The target is a ricin B lectin domain-containing protein from Boletus, a fold family best known for binding sugars.

Target sequence: MPPFVPDGLYKIRNVEFSRDVAGVNEASRGPGPILGFIDRPGKINALWRIKNVGGGGNEIIIESFSAPGNFASAAQFSNARLFGTPNQTVWTVVKEDSGYYLQSPNAEFVWQLTRDGDLAQIVLIPFTGEDNTQWTFDRVGK

Starting binder, a 77-residue minibinder: MRRRRRRRRMRELREEYDELDELAQKLLEKLEEADLDDEAQQAVLRRLEALARELSRIEQEMEEAEEEERREEEEED

A model of the two together, with the target as the first chain:
Amino acid sequence: MPPFVPDGLYKIRNVEFSRDVAGVNEASRGPGPILGFIDRPGKINALWRIKNVGGGGNEIIIESFSAPGNFASAAQFSNARLFGTPNQTVWTVVKEDSGYYLQSPNAEFVWQLTRDGDLAQIVLIPFTGEDNTQWTFDRVGK
Amino acid sequence: MRRRRRRRRMRELREEYDELDELAQKLLEKLEEADLDDEAQQAVLRRLEALARELSRIEQEMEEAEEEERREEEEED
């Protein structure tokens, strides 16, 4: 099945807050928080290497480009925060009208950007349908 | 003596990191704004991947130097 997000290098942009992208905090080494940042040219902390796993075309691992070996991961509970860790957490990409949800492995939660602006928290919440829980993938290169 | 040598080493690592990070930012800007053919894009991507690995190596060296400093501070007591 063709993947929703082909393997490659991406920025992960919020639909509601469309100037913001997900990134690792610049001061992080190892397990660092994943937050929203205003998209700026040349910021490598907002680059993600996405690889599809399984055969369904909807399951991905999301590795930080600026901190190789660290993957987007979170404890699977409401309002959990996202961190870069060596745990290769598998996220499910769910297509919607405006963008995609990034759904947790237990299928209970999705990524939400909580506000506009730098250092905005990204948390796991139950699906709400709001645009701040939807994301687009801006391919870099190609 | 060791503190001075370590501070010099740390300064050198930070300088190297900043230089490579600036180069990576410029290469990324090229990918984001330039109209490159497929071969040129792949060459830039390969260069960016090499820079990311080097930046990670330098970061690890800085962390090791910071850990050694903490151990030496504990030994001064």
């Amino acid at each position: 099945m063709p993947p929703f997000v082909p393997d490659g290098l991406y920025k992960i942009r919020n639909v509601e807050f469309s100037r913001d992208v997900a990134g690792v905090n610049e001061a992080s080494r190892g397990p660092g928080p994943i937050l929203g940042f205003i998209d700026r040219p040349g910021k490598i902390n907002a680059l993600w290497r996405i690889k599809n796993v399984g055969g369904g075309g909807n399951e991905i691992i999301i590795e930080s480009f600026s901190a190789p070996g660290n993957f987007a991961s979170a404890a699977q509970f409401s309002n959990a925060r996202l961190f870069g860790t060596p745990n290769q957490t598998v996220w499910t990409v769910v297509k919607e009208d405006s963008g995609y949800y990034l759904q947790s492995p237990n299928a209970e939660f999705v990524w939400q950007l909580t506000r506009d602006g730098d250092l905005a928290q990204i948390v796991l919440i139950p699906f709400t349908g709001e645009d701040n829980t939807q994301w687009t993938f801006d391919r870099v290169g190609k | 003596m060791r503190r001075r040598r370590r501070r010099r080493r740390m300064r050198e690592l930070r300088e190297e990191y900043d230089e490579l990070d600036e180069l990576a930012q410029k290469l990324l800007e090229k990918l984001e704004e330039a109209d490159l053919d497929d071969e040129a894009q792949q060459a830039v991507l390969r260069r960016l991947e090499a820079l990311a690995r080097e930046l990670s190596r330098i970061e690890q060296e800085m962390e090791e130097a910071e850990e050694e400093e903490r151990r030496e501070e504990e030994e001064e007591d």

The site on the target was formed mostly by loops. One ran from D39 to L47 and included P41, G42 and I44; others held E26 and R29, F65 to P68, and V140 to K142. Strand residues L9, K11, R49 and E63 lay among them. The surface therefore mixed greasy patches with charges of both signs.

Two binder helices covered it. On helix 1, Q25 and L28 lay against G42, with L28 also reaching I44 and L47; E29 touched P41, L31 touched V140, and E32 paired with K11. On helix 2, Q41 met G141 and K142, L48 and A52 lay on F65, E49 paired with R49, and E59 and E66 paired with R29.

Everything below, structures and outcomes alike, was computed by a model scoring its own predicted interfaces, and nothing was measured. Each candidate was compared with the baseline, the best design up to that point.

## Candidate 1: D21E, L28S, E32D

These three substitutions sat on helix 1. All told, the D21E/L28S/E32D variant was predicted to bind the target more weakly, so the baseline stayed. In the baseline, D21 was only marginally in contact with I44, L28 filled the space by G42, I44 and L47, and E32 paired with K11 and hydrogen-bonded to the backbone of G42. The model could not place the variant reliably, so its new contacts are unknown. Serine's small, polar side chain probably covered the greasy patch poorly, though the three changes cannot be separated.

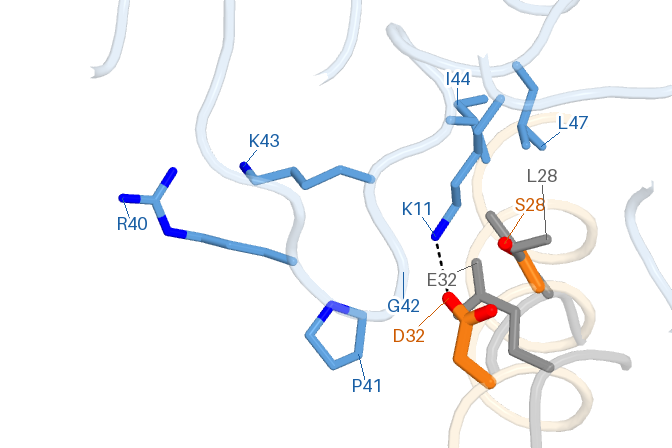
L28S and E32D near target residues K11, G42, I44 and L47, with the old side chains in gray, the new ones in orange and the target in blue. Each close-up shows one of several predicted models, with close polar atoms joined by dashes; the text follows the consensus of the predictions, so the two can differ.

## Candidate 2: Q25L, L28H, E32Y, E49R

Three substitutions fell on helix 1 and one, E49R, on helix 2. The binder bearing Q25L/L28H/E32Y/E49R underperformed the baseline in the prediction and was dropped. It, too, had no dependable pose. At stake were Q25 on G42, L28's greasy contacts, and two salt bridges, E32 with K11 and E49 with R49. E32Y removed one negative charge, and E49R put a positive charge where the target already had one. Lost charge pairing is a likely contributor, but the share of each change is unknown.

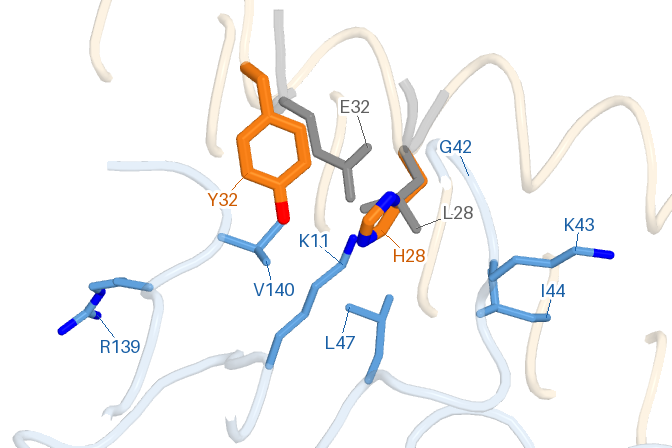
L28H and E32Y, laid onto the earlier design's pose, near target residues K11, G42, I44, L47 and V140.

## Candidate 3: E32R, L45F

E32R sat on helix 1 and L45F on helix 2. Where E32R/L45F was made, the binder's computed affinity slipped, and the baseline was kept. E32 had been paired with the target's K11, while L45 made only slight contact with L9. Arginine and K11 are both positive, so repulsion may have replaced attraction. Without a trustworthy pose, the effect of the larger phenylalanine could not be judged.

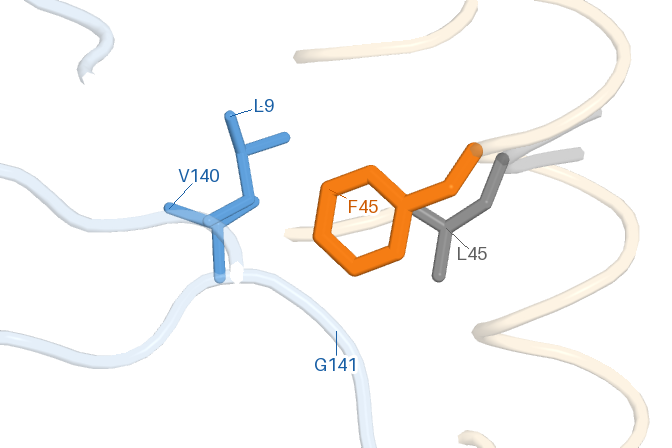
L45F, laid onto the earlier design's pose, near target residues L9, V140 and G141.

## Candidate 4: Q25R, E29V, Q41M, L45D

This candidate changed two residues on each helix. Scoring Q25R/E29V/Q41M/L45D suggested poorer binding to the target, and the baseline again stood. Before the change, Q25 touched G42, E29 touched P41, and Q41 rested on G141 and K142 while hydrogen-bonding to the backbone of K142. Methionine cannot make that side-chain hydrogen bond, which may have cost something. The model gave no firm placement, and nothing here isolates one substitution from the others.

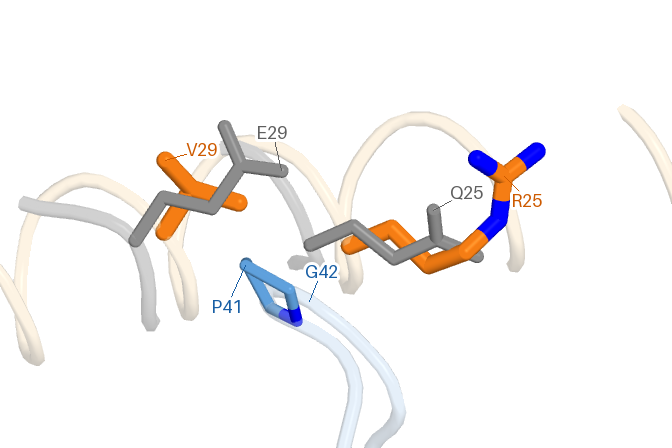
Q25R and E29V near target residues P41 and G42.

## Candidate 5: D21K

This single substitution reversed a charge on helix 1. Carrying D21K, the binder was predicted to bind better than the baseline, and it became the new baseline. D21 had made only slight contact with I44; K21 formed a salt bridge with the target's E26. The natural inference is that a positive side chain suited this spot because its neighbor on the target is negative.

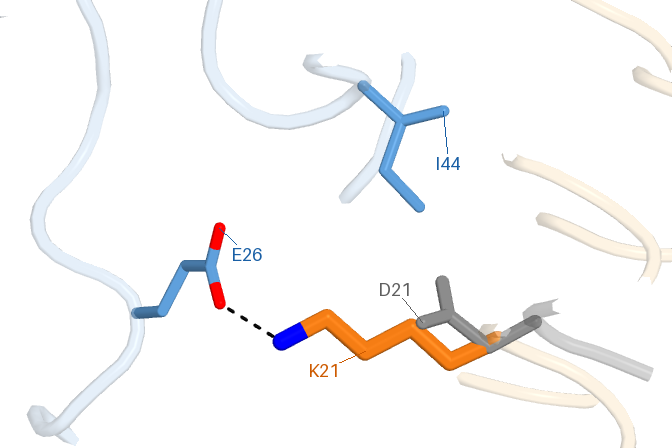
D21K near target residues E26 and I44.

## Candidate 6: A24F, S56V

A24F enlarged a helix 1 residue, and S56V made a helix 2 residue greasier. All told, the A24F/S56V variant was predicted to bind the target more weakly, so D21K remained the baseline. F24 gained contact with I44, F65 and S66, where A24 had hardly touched I44. V56 met A67 instead of P68, A52 traded F65 for S66, and the binder's R14 came near the target's R29, a like charge. The added contacts do not explain the loss, which shows that more contact is not always better.

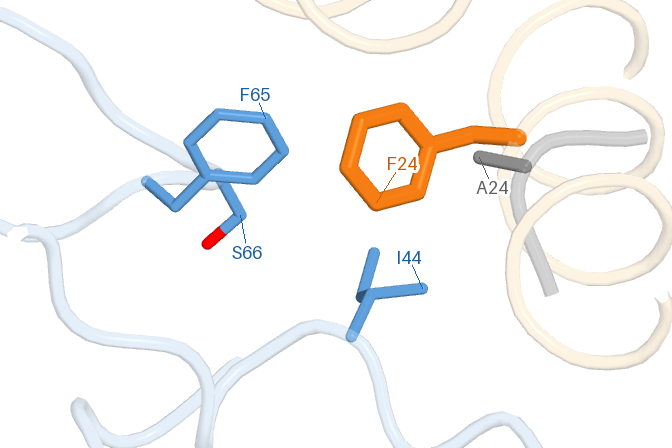
A24F near target residues I44, F65 and S66.

## Candidate 7: A52M

A52M replaced a small side chain on helix 2 with a long, flexible, greasy one. The binder bearing A52M outperformed the baseline in the prediction and took its place. A52 had rested on F65 and P68; M52 kept F65 and reached I44, and the neighboring L48 also came into contact with I44. Methionine's extra greasy surface probably suited this nonpolar patch.

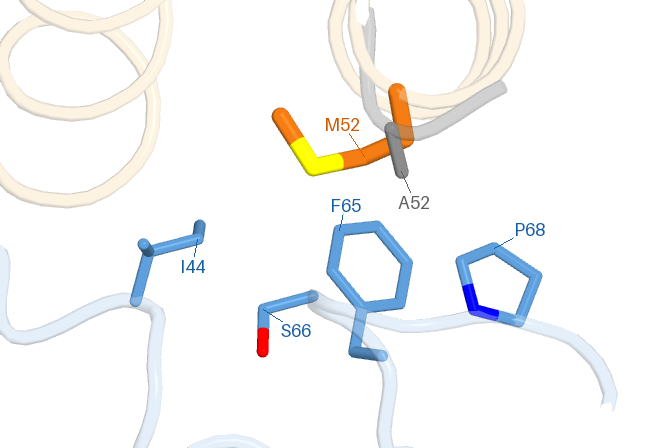
A52M near target residues I44, F65, S66 and P68.

## Candidate 8: L28M, L48I, E49D

L28M lay on helix 1, with L48I and E49D on helix 2. Where L28M/L48I/E49D was made, the predicted affinity slipped a long way, and the A52M design was retained. L28 had covered G42, I44 and L47, L48 had covered I44 and F65, and E49 had paired with R49. All three substitutions were conservative, yet the model could no longer place the binder with confidence. Aspartate's shorter reach may have weakened the pairing with R49, but the blame cannot be divided.

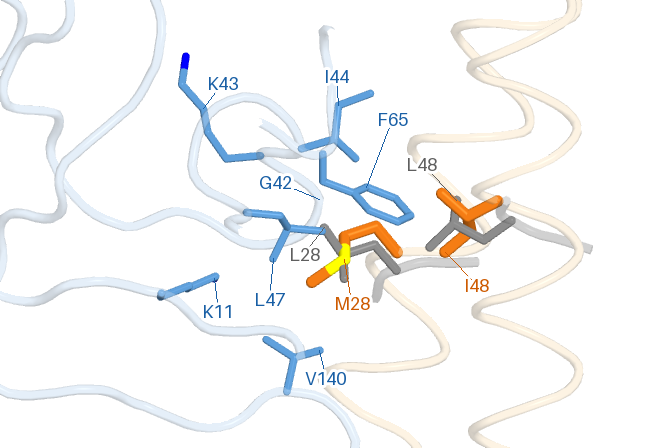
L28M and L48I near target residues G42, I44, L47, F65 and V140.

## Candidate 9: E66D

E66D shortened an acidic side chain near the end of helix 2. Scoring E66D suggested essentially unchanged binding to the target, and the baseline was not replaced. E66 had formed a salt bridge with the target's R29, while D66 only just reached it. The shorter side chain probably explains the weaker contact, and the flat result suggests that this pairing counted for little here.

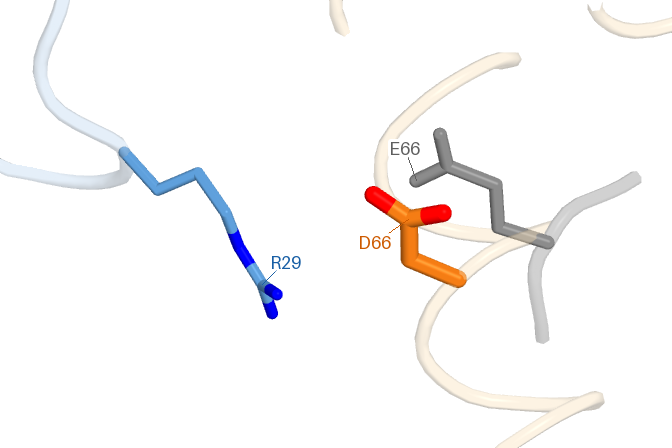
E66D near target residue R29.

## Candidate 10: K21M, E29R, L31V, E59R

Three substitutions fell on helix 1 and E59R on helix 2. Carrying K21M/E29R/L31V/E59R, the binder was predicted to bind better than the baseline, and it became the new one. M21 gave up the salt bridge with E26 and lay on I44 instead. R29 kept E29's contact with P41, V31 stayed lightly in touch with V140 and added G141, and residue 59 had no steady contact before or after. M52 gained S66 and P68, while L48 lost I44. The gain belongs to the group, since no single change was isolated.

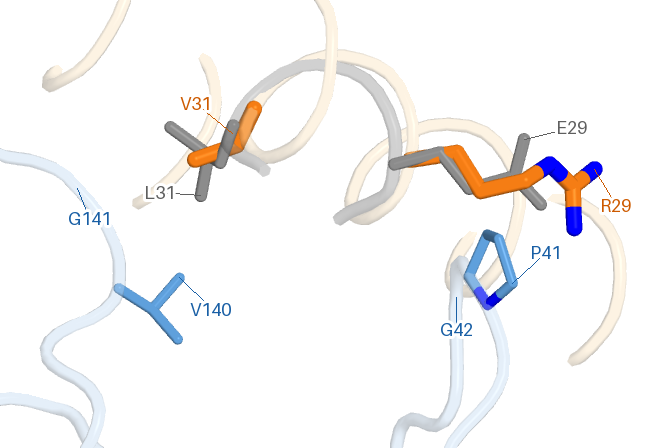
E29R and L31V near target residues P41, G42, V140 and G141.

## Candidate 11: Q41D, E66N

Both substitutions were on helix 2. All told, the Q41D/E66N variant was predicted to bind the target more weakly, so the baseline held. Q41 had rested on G141, and D41 lost steady contact, perhaps because it is shorter. N66 also lost the slight contact E66 had made with S28 and R29. Elsewhere, M21 left I44, R29 left P41, and E32 lost its hydrogen bond to the backbone of G42. New contacts from Q25, L45 and R53 did not make up for this in the prediction.

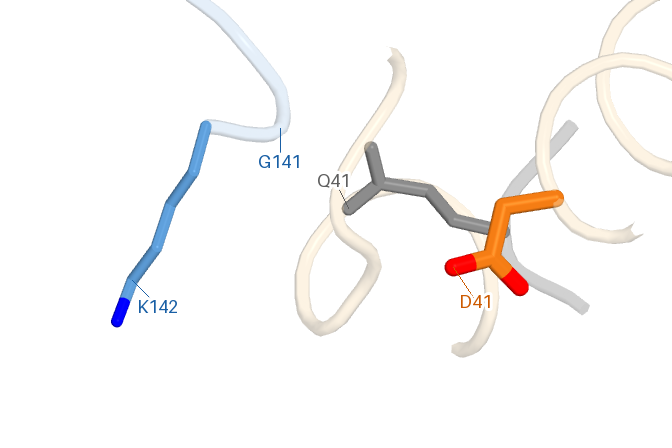
Q41D near target residues G141 and K142.

## Candidate 12: Y17D

Y17D swapped an aromatic residue on helix 1 for a small acidic one. The binder bearing Y17D performed about like the baseline in the prediction and was not carried forward. Y17 had hydrogen-bonded to the target's E26; D17 had no steady contact. Losing that bond without a clear penalty suggests it contributed little in this pose.

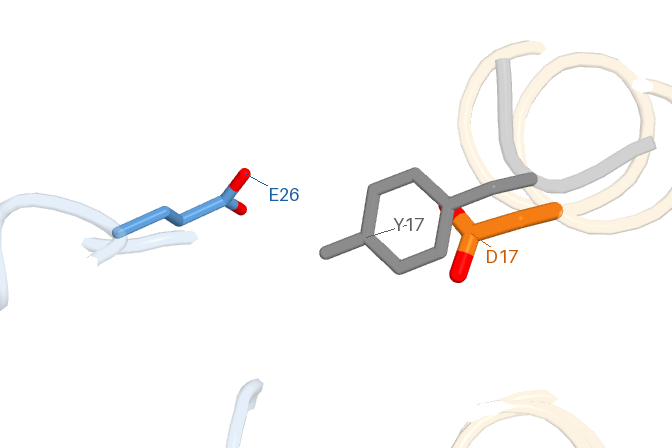
Y17D near target residue E26.

## Candidate 13: R29E, Q41E

R29E restored the starting residue on helix 1, and Q41E added a negative charge on helix 2. Where R29E/Q41E was made, the binder's predicted affinity climbed, and this design became the baseline. E29 kept the contact with P41. E41 stayed on G141, added K142, and hydrogen-bonded to that residue's backbone; L45 also gained L9. A negative side chain near the positive K142 is a plausible benefit, though the two substitutions were not tested apart.

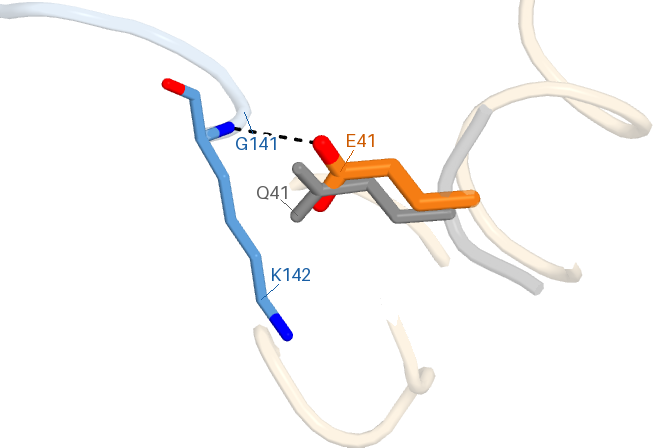
Q41E near target residues G141 and K142.

## Candidate 14: M21K, Q25N, E66D

M21K and Q25N were on helix 1, and E66D on helix 2. Scoring M21K/Q25N/E66D suggested better binding to the target, and the design became the baseline. K21 recovered the salt bridge with E26 while still touching I44. N25 kept G42, added I44 and hydrogen-bonded to its backbone. D66 now paired with R29, which E66 had not been reaching. The binder also shifted: Y17 and A24 gained contacts, while L45, E49 and M52 each lost one. Restored charge pairing probably helped, but the credit is shared.

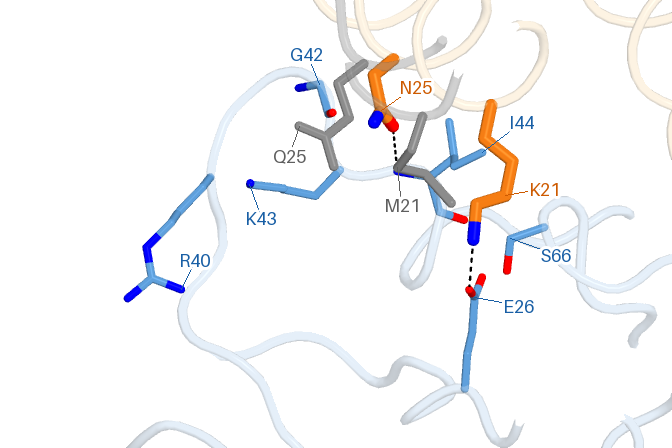
M21K and Q25N near target residues E26, G42, I44 and S66.

## Candidate 15: E41T, L48Y, E49D, D66K

All four substitutions were on helix 2. Carrying E41T/L48Y/E49D/D66K, the binder was predicted to bind far worse than the baseline, which stayed in place. E41 had held G141 and the backbone of K142, L48 had covered L9 and F65, and E49 and D66 had paired with R49 and R29. No reliable pose emerged. D66K set a positive charge toward the positive R29, a probable source of repulsion, but the group cannot be untangled.

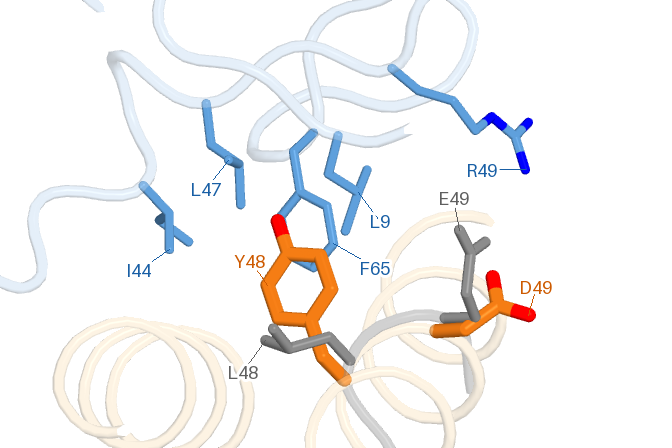
L48Y and E49D, laid onto the earlier design's pose, near target residues L9, I44, R49 and F65.

## Candidate 16: L55I

L55I changed only the shape of a greasy side chain on helix 2. All told, the L55I variant was predicted to bind the target more weakly, and the baseline was unchanged. L55 had rested on P68, but I55 had no steady contact. The binder shifted, regaining contacts through L45, E49 and M52 while Y17, K21 and A24 lost some. Since the two side chains are equal in size and greasiness, their different shape is the likeliest cause.

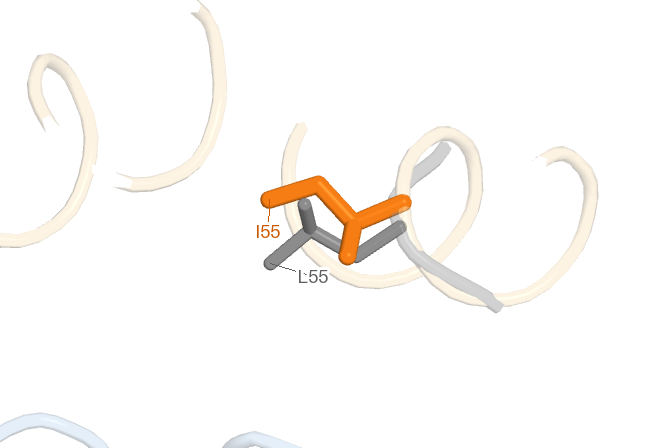
L55I, with the old binder laid onto the new pose and no target residue close enough to be drawn.

## Candidate 17: S56G

S56G removed a small side chain from helix 2. The binder bearing S56G performed about like the baseline in the prediction and was not adopted. S56 had rested on P68, and G56 barely reached it. So little side chain was lost that a small effect is unsurprising.

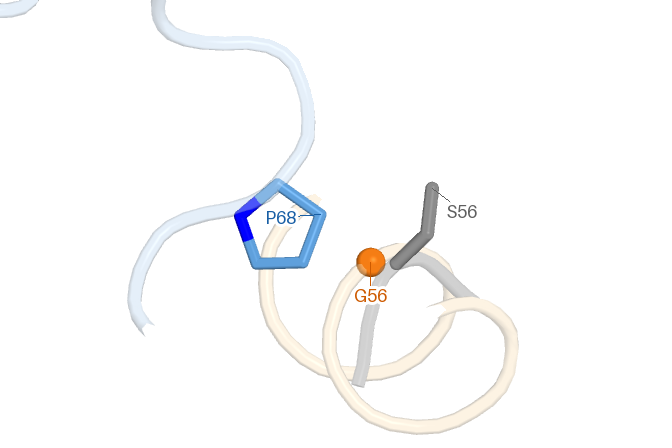
S56G near target residue P68.

## Candidate 18: E41Y

E41Y put a large aromatic residue at the start of helix 2. Where E41Y was made, the binder's computed affinity slipped severely, and the baseline stood. E41 had touched G141 and hydrogen-bonded to the backbone of K142. Y41 kept G141 but hydrogen-bonded to the backbone of V140 instead. The binder shifted, and Y17, K21 and A24 lost contacts while E49 and M52 gained some. Tyrosine's bulk probably forced the shift.

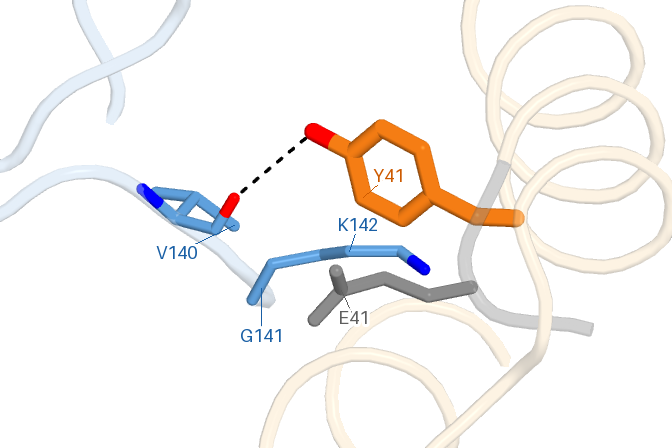
E41Y near target residues V140, G141 and K142.

## The final design

The best design overall was candidate 14, predicted to be far better than the starting binder. It differed from the start by D21K, Q25N, L31V, Q41E, A52M, E59R and E66D.

Final binder sequence: MRRRRRRRRMRELREEYDELKELANKLLEKVEEADLDDEAEQAVLRRLEALMRELSRIRQEMEEADEEERREEEEED

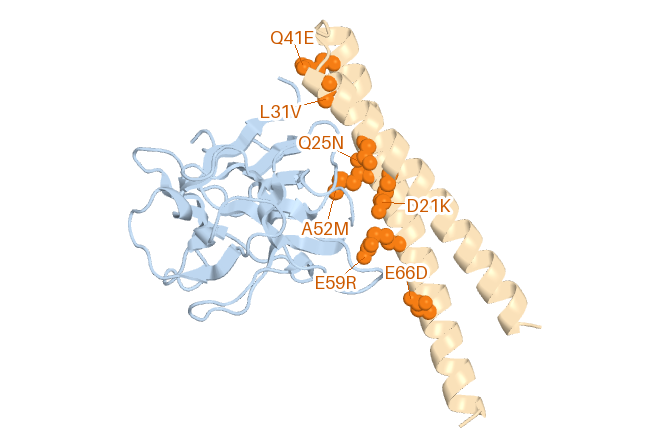
The whole final complex, with the target in pale blue, the binder in pale orange, and the side chains that differ from the start as orange spheres.

## What this target wants from a binder

The predictions favored a greasy core flanked by matched charges. In the core, L28 covered G42, I44, L47 and V140, L48 covered L9 and F65, and M52 covered F65 and P68. A52M helped on its own. Every replacement tried at 28 or 48 came in a losing group, so keeping leucine there is sensible but not proven necessary. L55 deserves more confidence, because isoleucine alone did worse.

Around the core, acids faced the target's positive residues: E32 with K11, E49 with R49, and D66 with R29. Changes at 32 and 49 appeared only in losing groups. Position 66 tolerated either acid when tested alone. On the other side, K21 faced the negative E26; lysine beat aspartate there by itself, although methionine also appeared in a winning group.

Position 41 favored a side chain that could reach G141 and the backbone of K142. Glutamate was in the final design, and tyrosine was strongly disfavored. N25 suited G42 and I44 in the final pose, but its own effect was never isolated. Positions 17 and 56 tolerated the single changes tried.

The predictions advise against placing positive charge opposite K11, R49 or R29, against bulky aromatics at 41, and against judging a substitution by contacts alone: A24F gained several in a candidate that still lost ground.